Editing a minibinder against a putative O-methyltransferase

The target, a putative O-methyltransferase from Campylobacterales: MSKTVFYQPSSGYRYNSDTLFLWDFISKSRVSGNVLDVGSGSGVLGVLLKRDFPKTELHSAEKQEIFQELTKRNSEINGVENRVFSGDFTEIDFGIQFDLIVSNPPFYNPAVIQSKDTVLNTARYSQHLPIDKFFKKVARILKERGRFIFCYDVKEFVNLGIELEKNRLKIERIRFVYPKEEKNSSLIMIETRKGSKSALKVEPPLINFSDEVEEIYKKANTYTLNF

The starting binder, 82 residues long: GEEEEKRLNKELKEVFKKHARRLRKKLSSEEAKKELDRVRDSPAYGEDFFAQAKKFLGEKERKAAIDELFDEELEVIQRYKN

The predicted pose of the binder on its target:
Amino acid sequence: MSKTVFYQPSSGYRYNSDTLFLWDFISKSRVSGNVLDVGSGSGVLGVLLKRDFPKTELHSAEKQEIFQELTKRNSEINGVENRVFSGDFTEIDFGIQFDLIVSNPPFYNPAVIQSKDTVLNTARYSQHLPIDKFFKKVARILKERGRFIFCYDVKEFVNLGIELEKNRLKIERIRFVYPKEEKNSSLIMIETRKGSKSALKVEPPLINFSDEVEEIYKKANTYTLNF
Amino acid sequence: GEEEEKRLNKELKEVFKKHARRLRKKLSSEEAKKELDRVRDSPAYGEDFFAQAKKFLGEKERKAAIDELFDEELEVIQRYKN
Repeated sequence: MSKTVFYQPSSGYRYNSDTLFLWDFISKSRVSGNVLDVGSGSGVLGVLLKRDFPKTELHSAEKQEIFQELTKRNSEINGVENRVFSGDFTEIDFGIQFDLIVSNPPFYNPAVIQSKDTVLNTARYSQHLPIDKFFKKVARILKERGRFIFCYDVKEFVNLGIELEKNRLKIERIRFVYPKEEKNSSLIMIETRKGSKSALKVEPPLINFSDEVEEIYKKANTYTLNF
Repeated sequence: GEEEEKRLNKELKEVFKKHARRLRKKLSSEEAKKELDRVRDSPAYGEDFFAQAKKFLGEKERKAAIDELFDEELEVIQRYKN
């Protein structure tokens, strides 16, 4: 088993378990063609997808210079090609359309962020991307029948559904994540498809600290280095 | 395992220290040298170097220094991965 190695910020902003949960969720769909990782951060999500699906054409979009650099370095460390676009996702002209767009938006995932580092709270607010603008851009650059797969704060589920529907992004599959069995869900993972008529599937819950989660970590086989 | 990770982190720190020494010799300002020393001694030296090199380098020199450091780090990391 080859190691997948990532630089991460020493000051505490790090990829989180939600990224690995999302990677596993995406991996059970079709991953092919032009792929875009929006708000790539350290690049973990995109690199893992390219590792497992090497025929894809991986692209990343990241606004902050440090994360642009980390995405590029982590791609090179792991031997994956990754075209990194710099800037505000809603403003970038990618010049192509995508078969798959994925995202773990960093500022709307409190189950992960609240566990640590207050220094990055300011960065969270500076990275805010309004849902309506986000989904509108996704719909514009997604190929017909393309998929948009992401995770978000479960409390926003109704608003997410409204905004996705406005943009003809039909929810096909969802999975709720629970911090433990007896607690309310904190995170939702959603797969949409442009132009779909498929019925919704709600998958069994993903319970943190379960055997399934342990297997996800094992299959990810990720290692971190201080940047 | 854990022993390999400790060696890797130690070697990467030495790579940074050597790079910083070379860079320090090229700086003309005592203030620039003091700022570089502060970054070198930071627990988060890699992140701090990336974020703060503008304080003592011009844009072209900053990009070149960052790229040179990464190239040296990559050689070490690749040995660890194999």

The site brought together both ends of the target chain and a helical stretch. Target V5, Y7, I77 and L225 offered a largely hydrophobic patch, P9, S10 and S11 a loop with hydrogen-bonding groups, and E65, E69, R73 and E76 a charged flank. Binder helix 4 lay across the patch and flank, helix 3 reached the loop and target I66, and helix 1 rested on target L225. All structures and outcomes here were computed, and none was measured.

The first candidate, E5D with L12M, ranked about level with the start, which remained the running best. Binder D5 settled against target Y223, which E5 had only grazed, while M12 lay against target Y7 instead of L225. Trading one hydrophobic partner for another apparently offered no net gain.

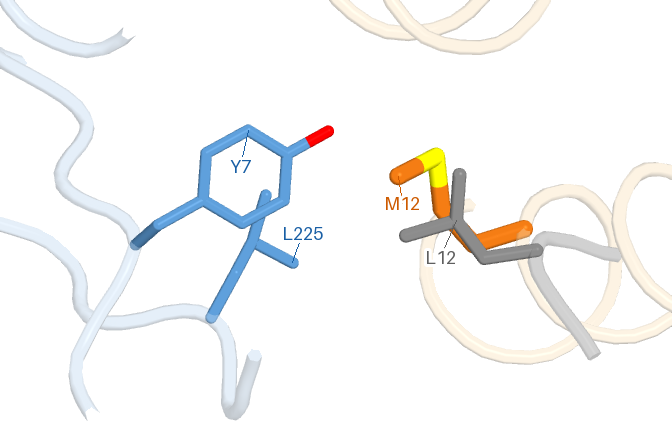
L12M near target Y7 and L225, with the old side chain in gray, the new one in orange and target residues in blue. In every panel, a dashed line is a polar contact in that particular model; only those that persist from model to model count as bonds in the text.

I77L on its own ranked far worse and was dropped. Binder I77 had nestled among target Y7, I77 and L225, and with leucine there the binder could not be placed reliably. The two side chains match in size and are similarly hydrophobic, so the patch probably selected for shape, favoring isoleucine's branch close to the backbone.

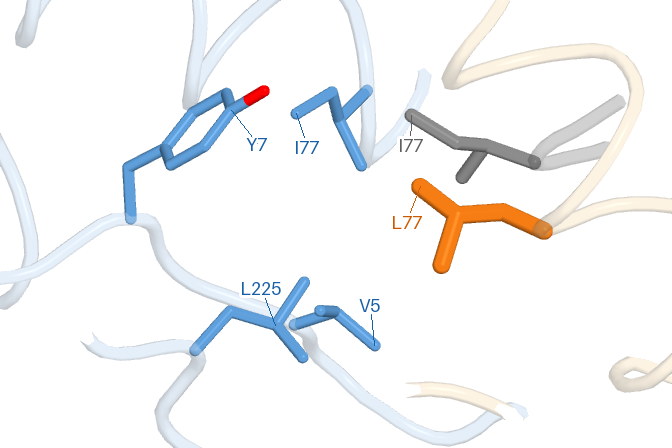
Binder I77L with target V5, Y7, I77 and L225.

Together, I66K, F70D and E73L were predicted to be very damaging and were discarded. Binder F70 had lain against target Y7, R73, E76 and I77, binder E73 had hydrogen-bonded to Y7 and paired with target R73, and the backbone of binder I66 had also bonded to that arginine. No dependable arrangement emerged for the candidate. Replacing a broad ring with a short acid beside target E76 was a plausible cause, though the edits could not be separated.

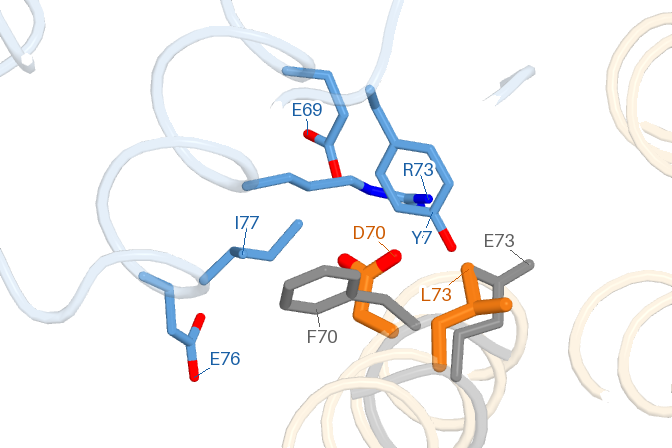
F70D and E73L, laid onto the earlier design's pose, with target Y7, E69, R73, E76 and I77.

The combination of E5D, R62K and K81I was far inferior by the score, so the start stood. The candidate's docking was uncertain. Binder R62 had formed a salt bridge with target E65, while K81 had touched target V5 and hydrogen-bonded to N78 and the K3 backbone, bonds an isoleucine side chain cannot make. Since E5D had been tolerated earlier, suspicion fell on the other two edits.

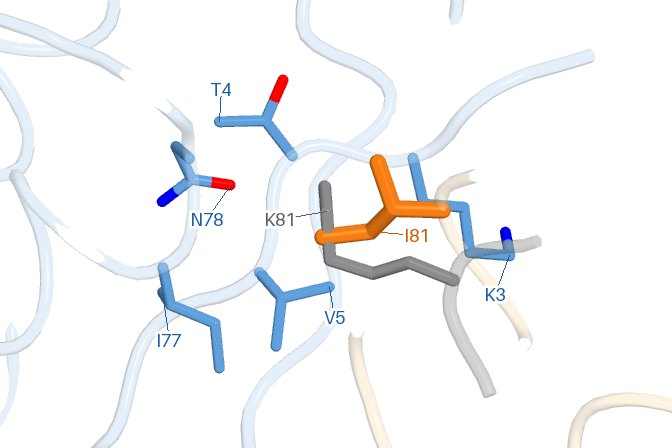
K81I with target K3, T4, V5, I77 and N78.

N9E was predicted to strengthen binding and became the running best. Binder N9 had only brushed target L225, whereas the longer glutamate hydrogen-bonded to target Y223. A carboxylate is a good acceptor for a tyrosine hydroxyl, and that gain seemingly outweighed the loss of packing between binder Y80 and target K3.

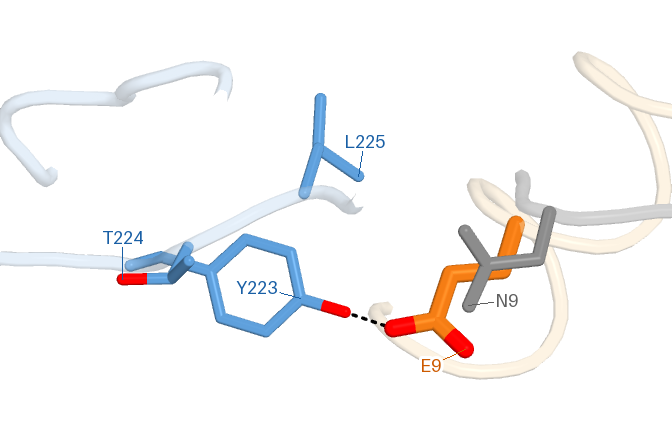
N9E with target Y223, T224 and L225.

Pairing F50K with Y80M ranked far worse, and neither was kept. Binder F50 had covered target E65, I66, E69 and F227, while Y80 by then made only glancing contact. The candidate had no trustworthy pose, but losing F50 seemed the likelier cause. Lysine might look suited to the nearby glutamates, yet it lacks a flat surface to lay against their carbon chains.

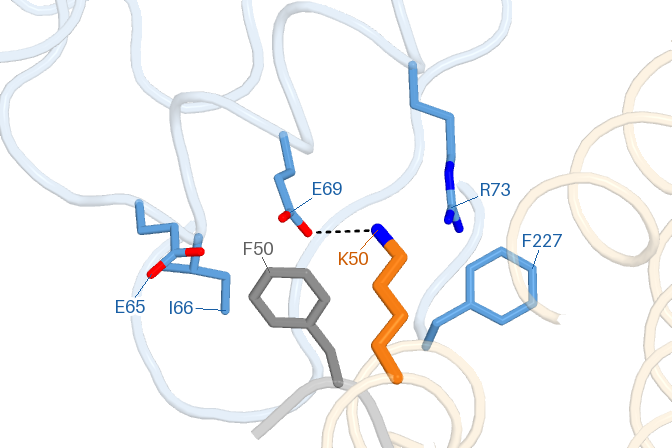
F50K with target E65, I66, E69, R73 and F227.

K13R, E73R and K81R were jointly predicted to be advantageous and were carried forward. Binder position 13 had no lasting target contact before or after. Binder R73 gave up the glutamate's hydrogen bond to target Y7 and only skimmed the surface. Binder R81 kept the contacts with target V5 and the K3 backbone, and bonded to the target I77 backbone in place of N78, as suits arginine's multiple donors. Elsewhere, binder F70 gained target F227, binder E47 lost its contacts with F227 but added a bond to target S10, and the E9 bond to target Y223 lapsed. No single edit could be credited.

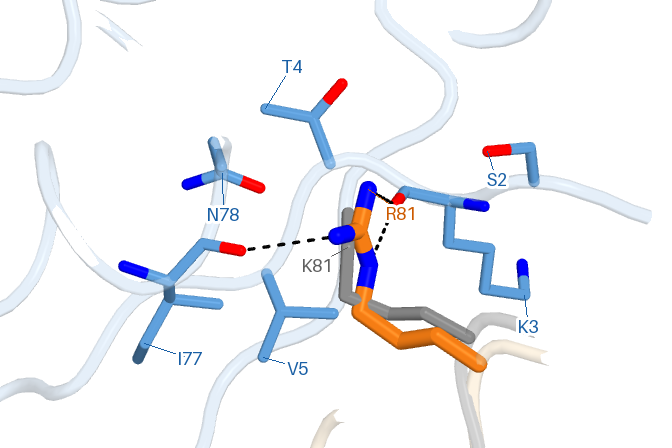
K81R with target S2, K3, T4, V5, I77 and N78.

G46A with R62I was predicted to weaken binding greatly and was set aside. Binder G46 had sat just within reach of target F227, where a methyl group might have crowded the fit, and isoleucine could not replace the R62 salt bridge to target E65. Without a reliable model of the complex, either explanation remained possible.

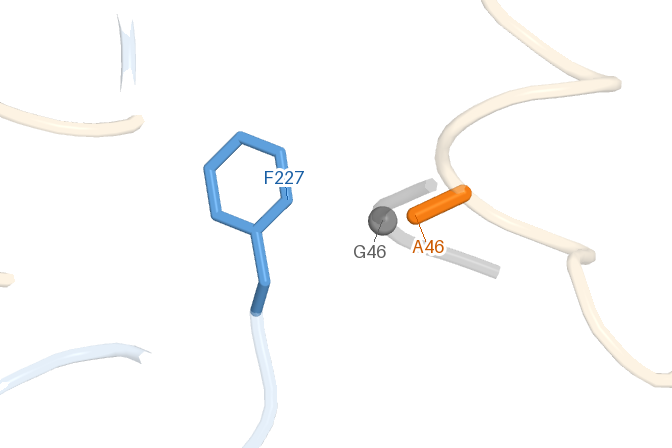
G46A, laid onto the earlier design's pose, with target F227.

The candidate carrying L12Q and F50L ranked far below the running best, which stayed in place. Binder Q12 still touched target L225 and added a hydrogen bond to Y7, while L50 kept target I66 and E69 and exchanged E65 for F227. Other hydrogen bonds came and went, with binder E47 losing one to target S11. The contacts did not readily explain so large a drop, though a polar group beside L225 or a smaller side chain at 50 may have contributed.

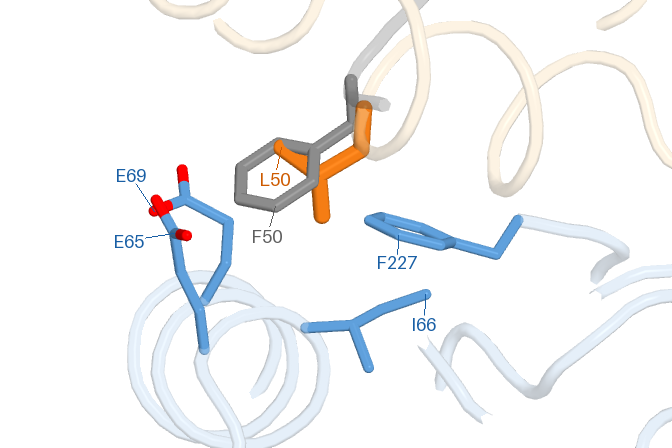
F50L with target E65, I66, E69 and F227.

K18S, A20V and E75K proved superior by the score and entered the running best. None of these binder positions held a steady target contact, before or after. Elsewhere, binder E5 gained a salt bridge to target K3 and E9 regained target Y223, while binder Q78 lost its bond to the target I77 backbone. The benefit was presumably indirect, perhaps through the seating of helix 1.

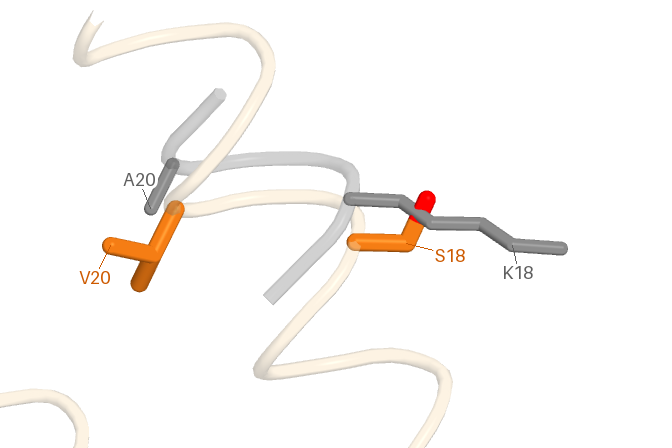
K18S and A20V, with no target residue close enough to be drawn.

R7E and K55R were predicted to be tolerated, leaving the ranking about the same, and were not adopted. Neither position engaged the target in either form, which probably explained why even a charge reversal mattered little. Binder E5 picked up target M1, and R81 lost its bond to the target I77 backbone.

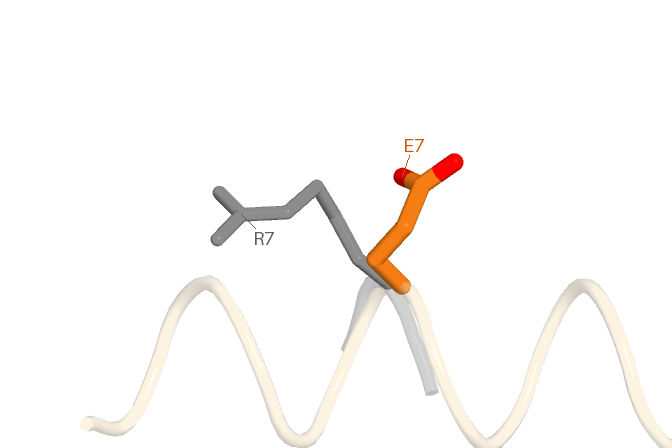
R7E, with no target residue near enough to be shown.

Q52M with E72L was predicted to boost binding, and both were retained. These edits put hydrophobic, helix-friendly side chains at positions that remained without a persistent target partner. The contact gained was between binder L74 and target E76. Better support for the binder's own helices was conceivable, but the contacts did not establish a cause.

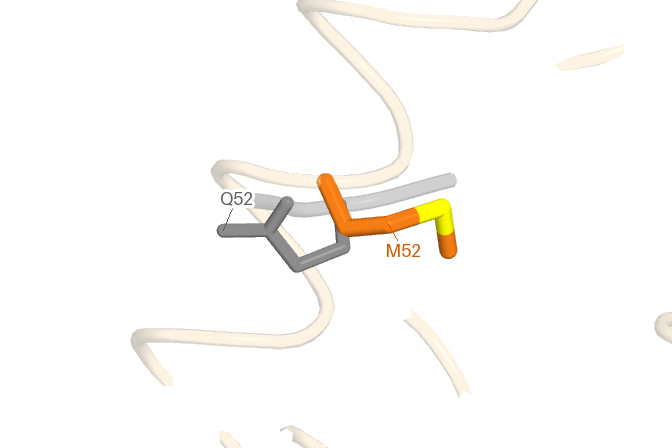
Q52M, with no target residue within drawing range.

R73F ranked about the same as the running best, so arginine stayed. Binder R73 had by then come to rest on target Y7, and phenylalanine reached both Y7 and F227. Binder Y45 and F50 also gained packing on F227, but hydrogen bonds from binder G46 to F227 and from E47 to target S10 disappeared. Added packing and lost bonds may have cancelled, and a positive charge appeared unnecessary here.

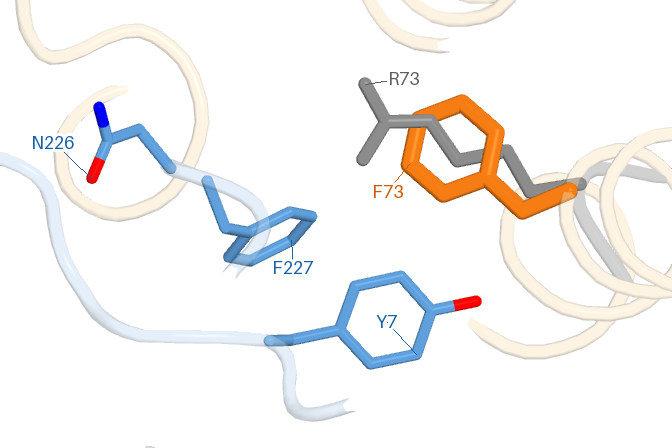
Binder R73F with target Y7, N226 and F227.

E47D and Y80M together were predicted to diminish binding sharply and were rejected. Binder E47 had hydrogen-bonded into the target S10 and S11 loop while lying against P9, I66, L120 and F227. The shorter aspartate still bonded to the loop but no longer reached I66, L120 or F227. Binder M80 lost the backbone bond that Y80 had made with target M1, and binder L8 and I77 both came off target L225. Either edit could have loosened the fit.

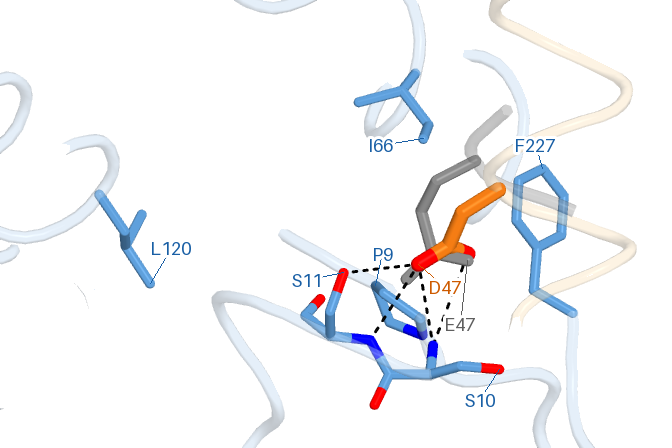
E47D with target P9, S10, S11, I66, L120 and F227.

E9Y combined with K54E ranked far worse and was not taken up. Binder Y9 traded the bond to target Y223 for one to the T224 backbone and leaned on L225, which binder L12 ceased to touch. The salt bridge from binder E5 to target K3 also vanished. Binder K54 had paired with target E65, so E54 turned an attraction into a likely repulsion, although the rearrangement along helix 1 could have mattered as well.

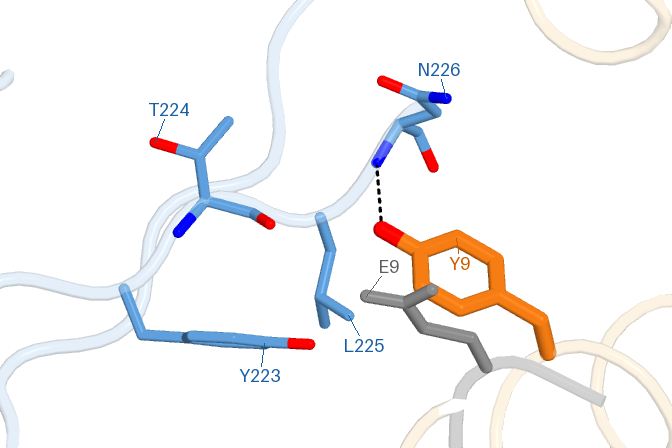
E9Y with target Y223, T224, L225 and N226.

The overall best design carried N9E, K13R, K18S, A20V, Q52M, E72L, E73R, E75K and K81R. It ranked far better than the start, and its interface was predicted with confidence.

Its sequence: GEEEEKRLEKELREVFKSHVRRLRKKLSSEEAKKELDRVRDSPAYGEDFFAMAKKFLGEKERKAAIDELFDLRLKVIQRYRN

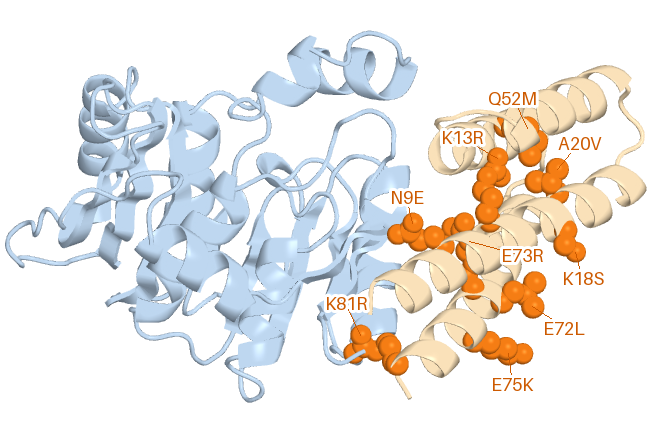
The whole final complex, with the target in pale blue, the binder in pale orange and side chains that differ from the start as orange spheres.

The predictions favored a closely fitted hydrophobic center: binder I77 among target Y7, I77 and L225, backed by leucines at binder positions 8, 12 and 74 and aromatic rings at 50 and 70. Around it they favored polar side chains with reach: binder E47 at the target serine loop, E9 at target Y223, E5 at target K3, and a long donor such as R81 at the K3 backbone. Positive residues at binder 54 and 62 complemented target E65, while binder 73 accepted arginine or phenylalanine against target Y7.

The clearest thing to avoid was leucine at binder 77. On the weaker evidence of combined edits, the predictions also disfavored removing the rings at binder 50, 70 or 80, shortening E47, enlarging G46, replacing R62, and placing tyrosine at 9, glutamine at 12, isoleucine at 81 or an acid at 54, opposite target E65.